Walking along one edge of a deaminase: how a small binder changed, one variant at a time

The target is a CMP/dCMP-type deaminase domain-containing protein from Halobacteria, and the sequence used may be only one domain of it. Proteins of this family typically use a bound zinc ion to remove an amino group from cytosine-containing nucleotides. The binder is a minibinder of 76 residues. Every structure and every verdict on binding below was computed, and nothing was measured at the bench, so whether any of these designs really binds is unknown.

The target sequence was: MELSATEREFVDEARGRIRDHARKRRAAGHVDKLYAFVRSETGTVYEGTPLETSMTQADCCAERHAIANMQHAETESTSLDTVLVAGPVPDADDRVTTPCGACRHAISQFSDDATVLCSNFVRRNDG

The starting binder was: DPFDDGQFFVEVEGFDPVMVDTWVIDEDPDSYEFMIMVYEKVEGLYYAKFLGSVSAKTEAELRAATRKAVKRYLAQ

Computed backbone of the complex, before any changes:
Amino acid sequence: MELSATEREFVDEARGRIRDHARKRRAAGHVDKLYAFVRSETGTVYEGTPLETSMTQADCCAERHAIANMQHAETESTSLDTVLVAGPVPDADDRVTTPCGACRHAISQFSDDATVLCSNFVRRNDG
Amino acid sequence: DPFDDGQFFVEVEGFDPVMVDTWVIDEDPDSYEFMIMVYEKVEGLYYAKFLGSVSAKTEAELRAATRKAVKRYLAQ
């Protein structure tokens, strides 16, 4: 199985934006975070960032934030086409970040057949 | 609990083990409805698709229904 040309373009764009932003965060002394991107059925890409608080119930995952951005920008009129997630994974590990249960549910609410791409683009310690 | 939101591997004869996630999306008095997401490794990523939902009363029923759905997915 291979990624489509559209999927590959989306992955390449997300990878580059993650790399650039993670570099800035590290230079500013921040720990690595989760990144998420969604592509709507119209082809537009939206980025999300996690909201992390002292109370887990008030948190928002990057995926849900990206979905909210899409929903707002497209007037709640389109479905998800593709989602990419990238959270910190250990340097010596080829595992990927997968969406949590809440995010899996949210994705399923906004598409019957979205493609979810799980990556290791955010490496802890850059090692 | 219902059967722990869990990631597990499904074995289908003739294929490598397939990683899946299942989670509860609805519950009735006698059973739970689970969504199934399947993962495949593609070009250094995991490519994941929703396979739809199944009803199950027990973990054994969930595992059997999930295996059937994965087998159907792999057969195409």

The site on the target combined three kinds of surface. One was the chain's beginning, Met1 to Leu3, leading into a helix with Glu7, Arg8 and Val11. The second was an exposed strand, Thr115 to Ser119, with Asp113 and Ala114 just before it. The third was a loop from Asp93 to Pro99, with Arg104, Ile107 and Ser108 on a nearby helix. The site therefore offered acids, bases, greasy patches and a strand edge. In the starting model, the binder laid its own strand 4 along that edge, where the backbones of its Tyr46 and Ala48 hydrogen-bonded with those of the target's Cys118 and Val116. Each variant below was built on the best design so far, called the running best.

The first variant put leucine in place of Lys49, on the binder's strand 4. By the model's reckoning, it was a weaker binder than the running best, which remained the starting design. Lys49 had hydrogen-bonded to the backbone of the target's Asp113 and to Thr115, and had lain against Thr115. Leu49 touched only the target's Met1, and the neighboring Phe50 lost its contacts with Ile107 and Ser108. A likely reason is that leucine's nonpolar side chain cannot form the hydrogen bonds that lysine made.

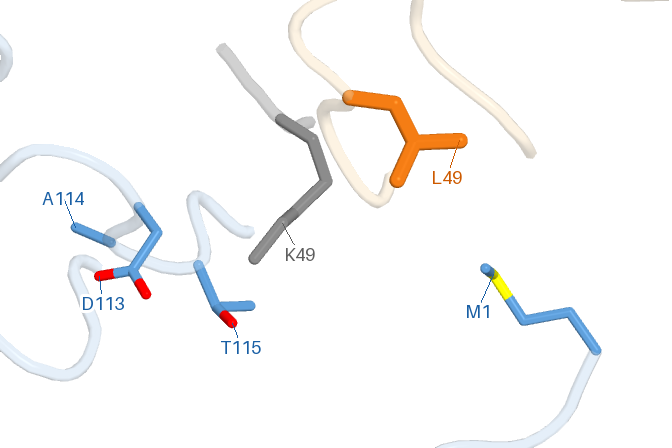
Leucine in place of Lys49, with the old side chain in gray, the new one in orange and the target's Met1, Asp113, Ala114 and Thr115 in blue. Here and below, any dashes link polar atoms that lie close in one sampled model; the text counts only contacts that most of the models share.

The next variant carried two mutations on strand 3: phenylalanine in place of Tyr39 and valine in place of Lys41. Applied to this binder, the pair was predicted to be neutral for binding the target, and the running best was kept. Phe39 rested on the target's Thr98 and Cys118 just as Tyr39 had, while position 41 had no lasting contact before or after. Elsewhere, Lys49 lost its hydrogen bonds, but Asp5 gained a salt bridge with the target's Arg95 and Gln7 a hydrogen bond to the backbone of Val96. The unchanged contacts of the aromatic ring suggest that the tyrosine hydroxyl mattered little here.

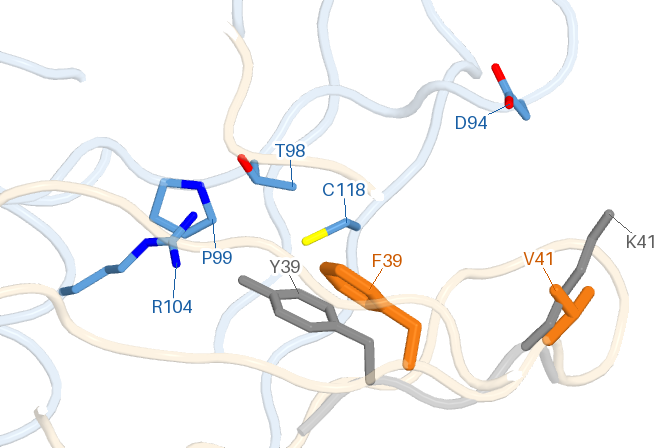
Phenylalanine in place of Tyr39 and valine in place of Lys41, shown with the target's Asp94, Thr98, Pro99, Arg104 and Cys118.

Next came glutamate in place of Asp21, on strand 2. For the binder in complex with the target, this was predicted to be an affinity-enhancing change, and the variant became the running best. Asp21 had lain against the target's Arg104 and formed a salt bridge with it. Glu21 kept the salt bridge and added a hydrogen bond to the target's Thr98. Tyr47 lost its contacts with the target's Glu7, while Lys49 formed a salt bridge with Asp113. Glutamate has the same charge as aspartate on a longer side chain, which probably let it serve both Arg104 and Thr98.

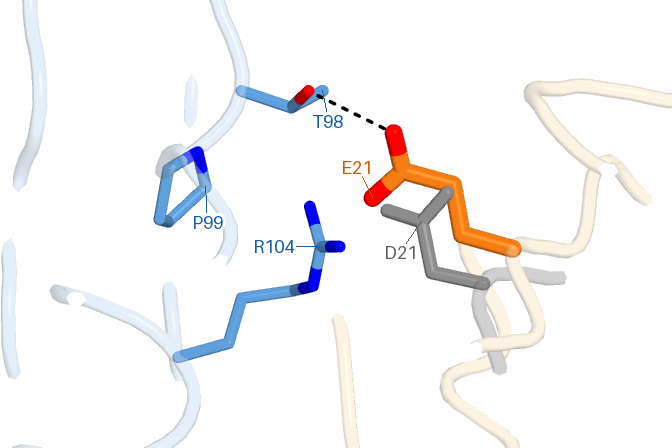
Glutamate in place of Asp21, shown with the target's Thr98, Pro99 and Arg104.

The following variant joined alanine in place of Glu40, on strand 3, with lysine in place of Leu45, on strand 4. Together, these mutations were predicted to weaken binding to the target greatly, so the design with Glu21 stayed the running best. In that design, Leu45 sat against the target's Val11, Ser119 and Phe121, and Glu40 made only slight contact with Met1. The variant gave no pose reliable enough to read new contacts from. A charged lysine among partly greasy neighbors is a plausible cause, but the two mutations were not tested apart.

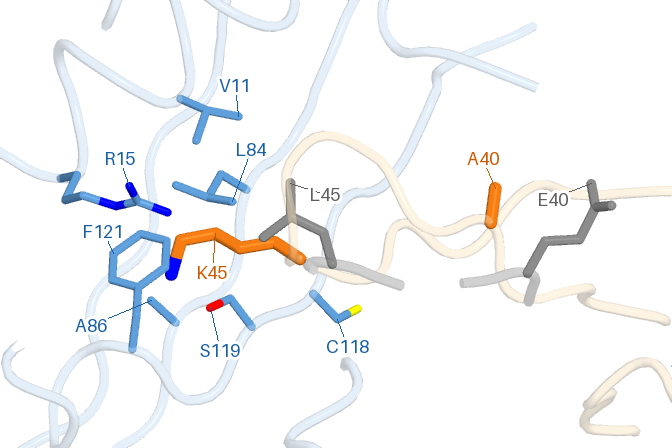
Alanine in place of Glu40 and lysine in place of Leu45, laid onto the earlier design's pose, with the target's Val11, Arg15, Leu84, Ala86, Cys118, Ser119 and Phe121.

Valine in place of Glu40 was then paired with methionine in place of Tyr73, on the binder's helix 1. By the model's reckoning, this variant was a far weaker binder than the running best, which did not change. Glu40 and Tyr73 had each only grazed the target's Met1, and their replacements held no lasting contact. Lys49 also lost its salt bridge with Asp113, although Tyr47 regained a hydrogen bond to Glu7. These modest shifts do not account for so large a predicted loss, and neither mutation can be blamed alone.

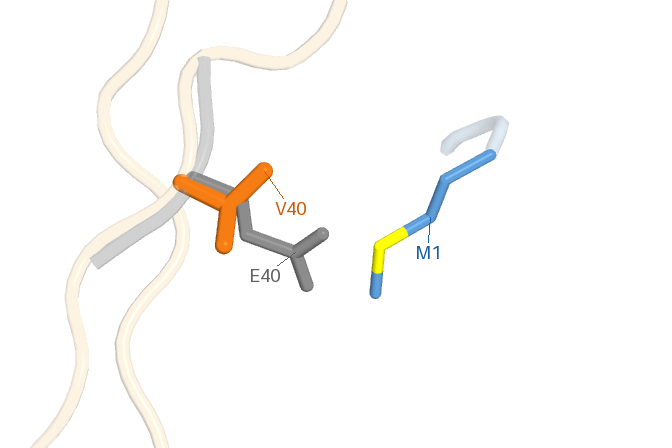
Valine in place of Glu40, from the variant that also changed Tyr73, shown with the target's Met1.

Another pair fell on neighboring residues of strand 4: arginine in place of Tyr47 and glycine in place of Ala48. Applied to this binder, the pair was predicted to be beneficial for binding the target, and it was carried forward. Tyr47 had rested on the target's Met1, Leu3, Thr115 and Leu117. Arg47 kept all of these except Leu3 and gained a salt bridge with Glu7. Gly48 gave up the alanine's side-chain contact with Val116 but kept the backbone hydrogen bond. The new pairing of opposite charges is a reasonable explanation, though the credit cannot be divided between the two mutations.

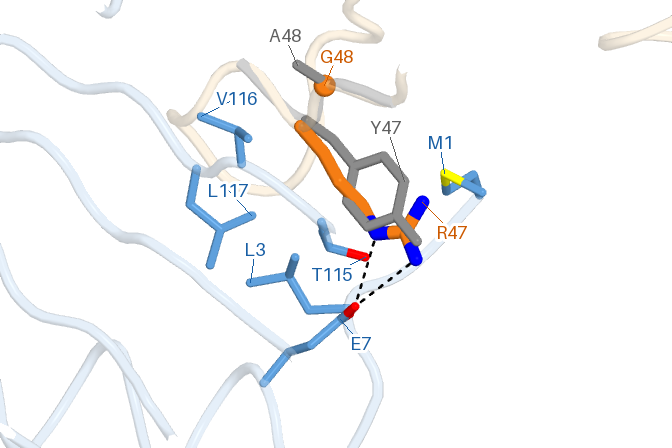
Arginine in place of Tyr47 and glycine in place of Ala48, shown with the target's Met1, Leu3, Glu7, Thr115, Val116 and Leu117.

Position 48 was then changed alone, with phenylalanine in place of Gly48. For the binder in complex with the target, this was predicted to be a strongly affinity-reducing change, and the running best kept its glycine. Gly48 had paired with the target's Val116 backbone to backbone, right at the strand edge. No trustworthy pose came out for the variant, so the fate of that pairing is unknown. Phenylalanine's bulk probably had no room where glycine, and alanine before it, had been accommodated.

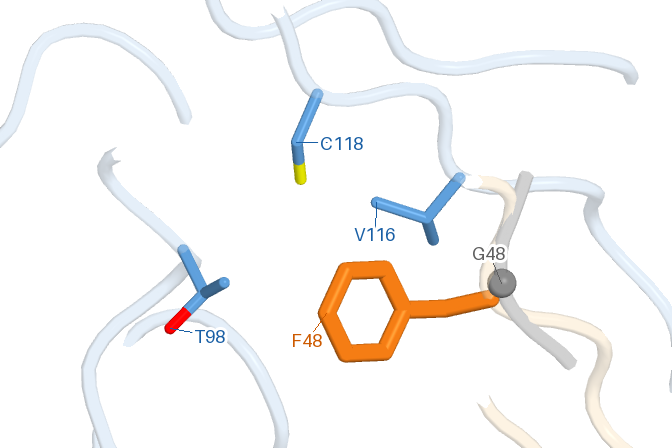
Phenylalanine in place of Gly48, shown with the target's Thr98, Val116 and Cys118.

Aspartate in place of Thr58 changed a loop of the binder. This mutation was predicted to leave binding to the target essentially unchanged, and the running best was kept. Neither Thr58 nor Asp58 had a lasting contact with the target, so even a new negative charge probably had little nearby to act on.

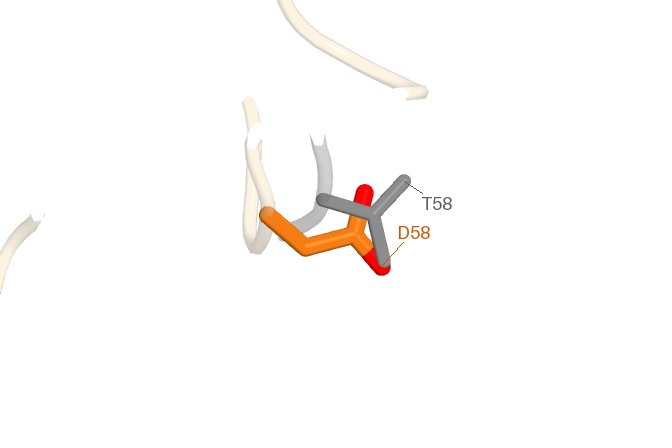
Aspartate in place of Thr58, where no target residue is close enough to be drawn.

Arginine in place of Gln7 came next, on strand 1. By the model's reckoning, this variant was a stronger binder than the running best, and it took over that place. Gln7 had hydrogen-bonded to the backbone of the target's Val96. Arg7 kept that bond and added others, to the backbone of Asp94 and to Thr98. The larger side chain, able to form several hydrogen bonds, probably suited this polar loop better.

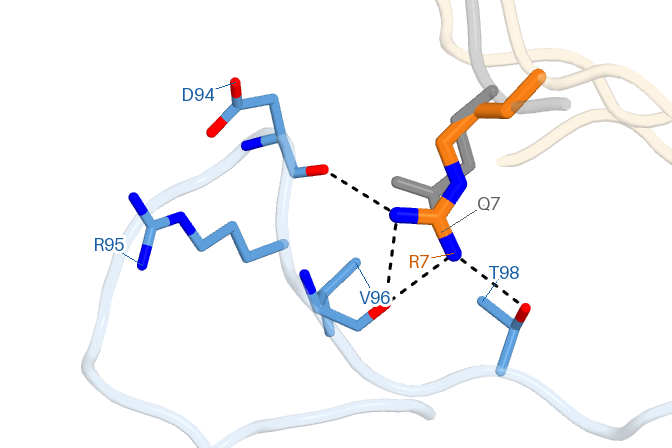
Arginine in place of Gln7, shown with the target's Asp94, Arg95, Val96 and Thr98.

The next variant combined leucine in place of Glu21, on strand 2, with asparagine in place of Leu45, on strand 4. Applied to this binder, the pair was predicted to be detrimental to binding the target, and neither mutation was kept. Leu21 still touched the target's Thr98 and Arg104, but the hydrogen bond to the first and the salt bridge with the second were gone. Asn45 stayed against Val11 and Ser119 and even gained a hydrogen bond to Ser119. The lost charge pairing at position 21 is the likelier cause, though the asparagine may have contributed.

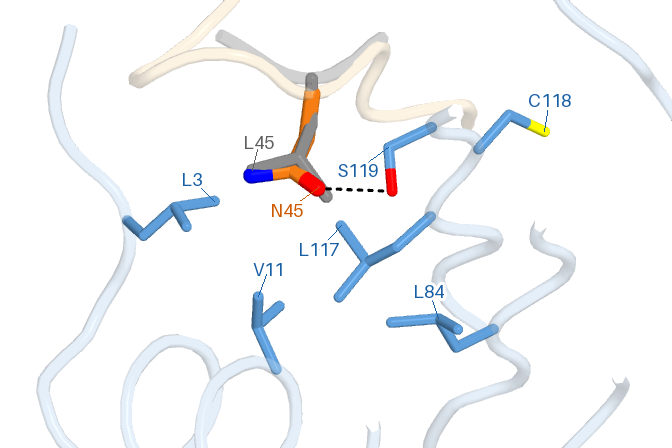
Asparagine in place of Leu45, from the variant that also changed Glu21, shown with the target's Leu3, Val11, Leu84, Leu117, Cys118 and Ser119.

Phenylalanine in place of Tyr39 then returned, joined by methionine in place of Leu45. For the binder in complex with the target, the pair was predicted to be an affinity-neutral change, and the running best stood. Phe39 kept the contacts of Tyr39 with Thr98 and Cys118. Met45 stayed against Val11 and Ser119 and also reached Leu117. Methionine is nonpolar like leucine, which probably explains why this patch accepted it.

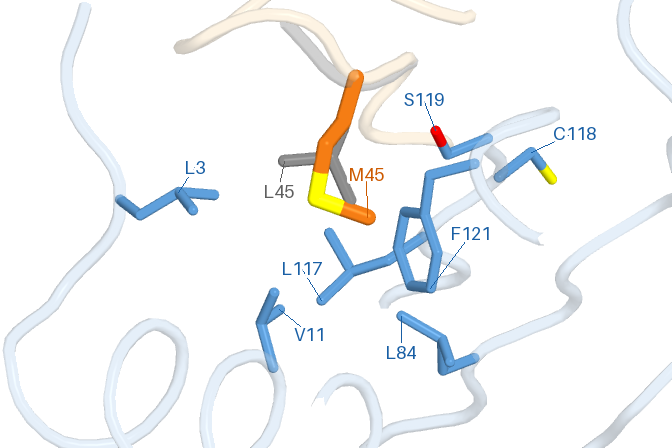
Methionine in place of Leu45, from the variant that also changed Tyr39, shown with the target's Leu3, Val11, Leu84, Leu117, Cys118, Ser119 and Phe121.

Position 7 was revisited with phenylalanine in place of Arg7. This mutation was predicted to weaken binding to the target, so the arginine stayed. Arg7 had held the backbones of the target's Asp94 and Val96, together with Thr98, through hydrogen bonds. Phe7 had no lasting contact at all, and Met19 and Glu21 each lost a contact nearby. Phenylalanine's side chain cannot form those hydrogen bonds, which likely accounts for the loss.

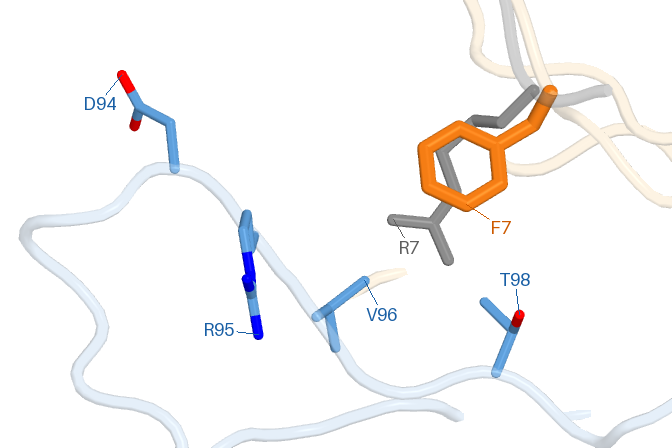
Phenylalanine in place of Arg7, shown with the target's Asp94, Arg95, Val96 and Thr98.

Phenylalanine in place of Tyr39 was next combined with tryptophan in place of Lys41, both on strand 3. By the model's reckoning, this variant was about as good a binder as the running best, which was retained. Phe39 made the same contacts as Tyr39. Lys41, which in the running best formed a salt bridge with the target's Asp93, gave way to a tryptophan without lasting contact. The salt bridge with Arg104 also passed from Glu21 to Asp5. That new charge pairing may have offset some of what was lost.

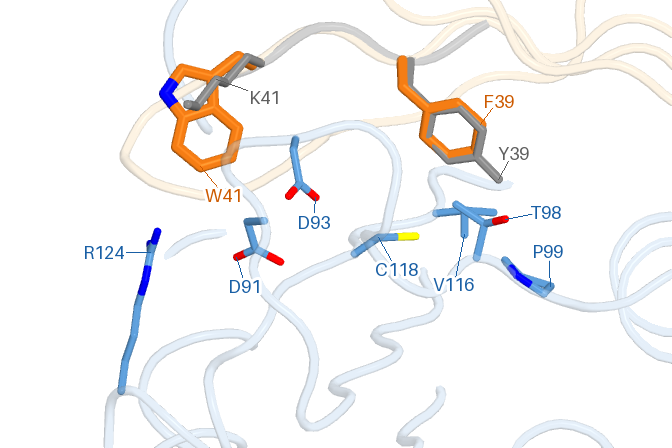
Phenylalanine in place of Tyr39 and tryptophan in place of Lys41, shown with the target's Asp91, Asp93, Thr98, Pro99, Val116, Cys118 and Arg124.

Asparagine in place of Asp5 altered a loop near the start of the binder. Applied to this binder, it was predicted to be neutral for binding the target, and the running best was unchanged. Asp5 had no lasting contact in the running best, and Asn5 had none either. Removing a charge that was not engaged with the target probably cost little.

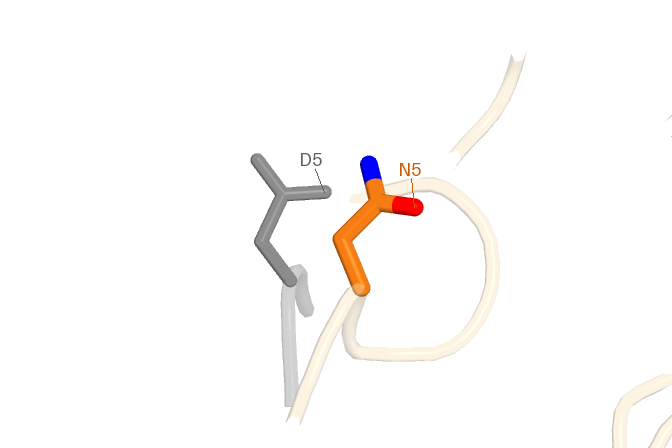
Asparagine in place of Asp5, where no target residue is close enough to be drawn.

Aspartate in place of Glu13 affected another loop. For the binder in complex with the target, this was predicted to be an affinity-neutral change, and Glu13 was kept. The residue had no lasting contact with the target in either form, and the mutation preserved its negative charge, so little was likely to change.

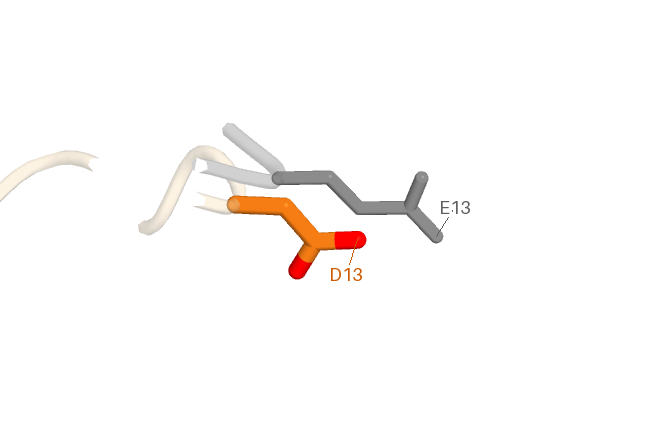
Aspartate in place of Glu13, where no target residue is close enough to be drawn.

Another variant joined tyrosine in place of Met19, on strand 2, with glycine in place of Arg47, on strand 4. The pair was predicted to weaken binding to the target greatly, and the running best kept both original residues. Met19 had rested on the target's Val96, whereas Tyr19 only brushed Thr98. Gly47 lost the salt bridge with Glu7 and most of the arginine's contact with Met1, Thr115 and Leu117. Arg7 also let go of the backbones of Asp94 and Val96 and ended up near Arg104, which has the same charge. Glycine has no side chain to replace what Arg47 did, a likely part of the loss, but the share due to Tyr19 is unknown.

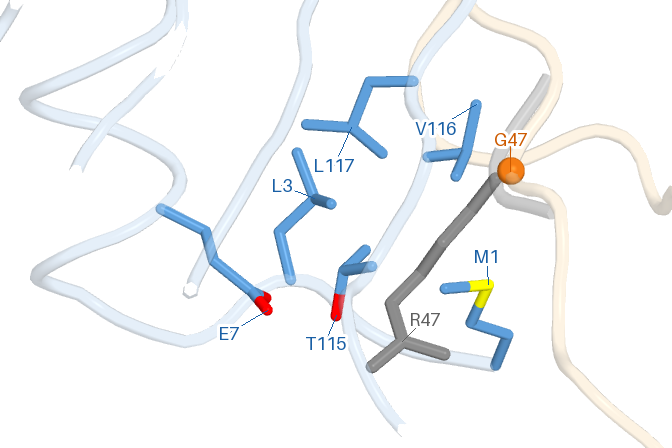
Glycine in place of Arg47, from the variant that also changed Met19, shown with the target's Met1, Leu3, Glu7, Thr115, Val116 and Leu117.

The overall best was therefore the design carrying Arg7, Glu21, Arg47 and Gly48, predicted to bind far better than the starting binder.

Its sequence was: DPFDDGRFFVEVEGFDPVMVETWVIDEDPDSYEFMIMVYEKVEGLYRGKFLGSVSAKTEAELRAATRKAVKRYLAQ

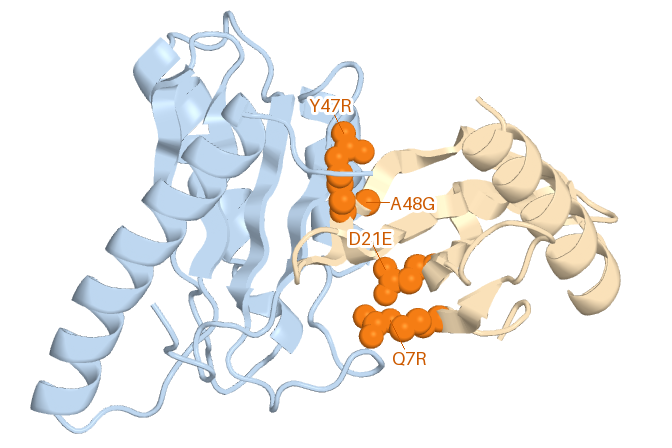
The whole final complex, with the target in pale blue, the binder in pale orange and the side chains that differ from the start as orange spheres.

Taken together, the predictions favored a binder that ran a strand along the target's Thr115 to Ser119 edge and matched the charged and polar groups around it. Position 48, on that strand, needed a small residue: alanine and glycine were both accommodated, while phenylalanine was predicted to be very costly. Next to it, position 47 favored an arginine that could reach the target's Glu7 while resting on Met1 and Leu117, though its gain came together with Gly48 and its removal together with Tyr19. Position 49 favored lysine, which could bond with Asp113 and Thr115, over leucine.

On the other side of the site, position 7 favored arginine, which hydrogen-bonded along the Asp94 to Thr98 loop, over both glutamine and phenylalanine. Position 21 favored glutamate, long enough to reach Thr98 while pairing with Arg104. Aspartate was predicted to be weaker there, and leucine appeared only in a weaker pair.

Position 45 seemed to want a nonpolar side chain against Val11, since methionine was tolerated, while lysine and asparagine appeared only in weaker variants, each beside another mutation. Position 39 accepted either tyrosine or phenylalanine, so an aromatic ring appeared to be enough. Position 41 tolerated valine and tryptophan, always alongside Phe39, which suggests that its salt bridge with Asp93 was dispensable. The single changes at positions 5, 13 and 58 made little predicted difference.

Glu40 deserves caution: both variants that replaced it were predicted to be much weaker, but each carried a second mutation, and the contacts did not explain why. What the predictions advise against, then, is bulk at the strand edge, greasy side chains where Arg7 and Lys49 form their hydrogen bonds, and the loss of charges that pair with Glu7 and Arg104.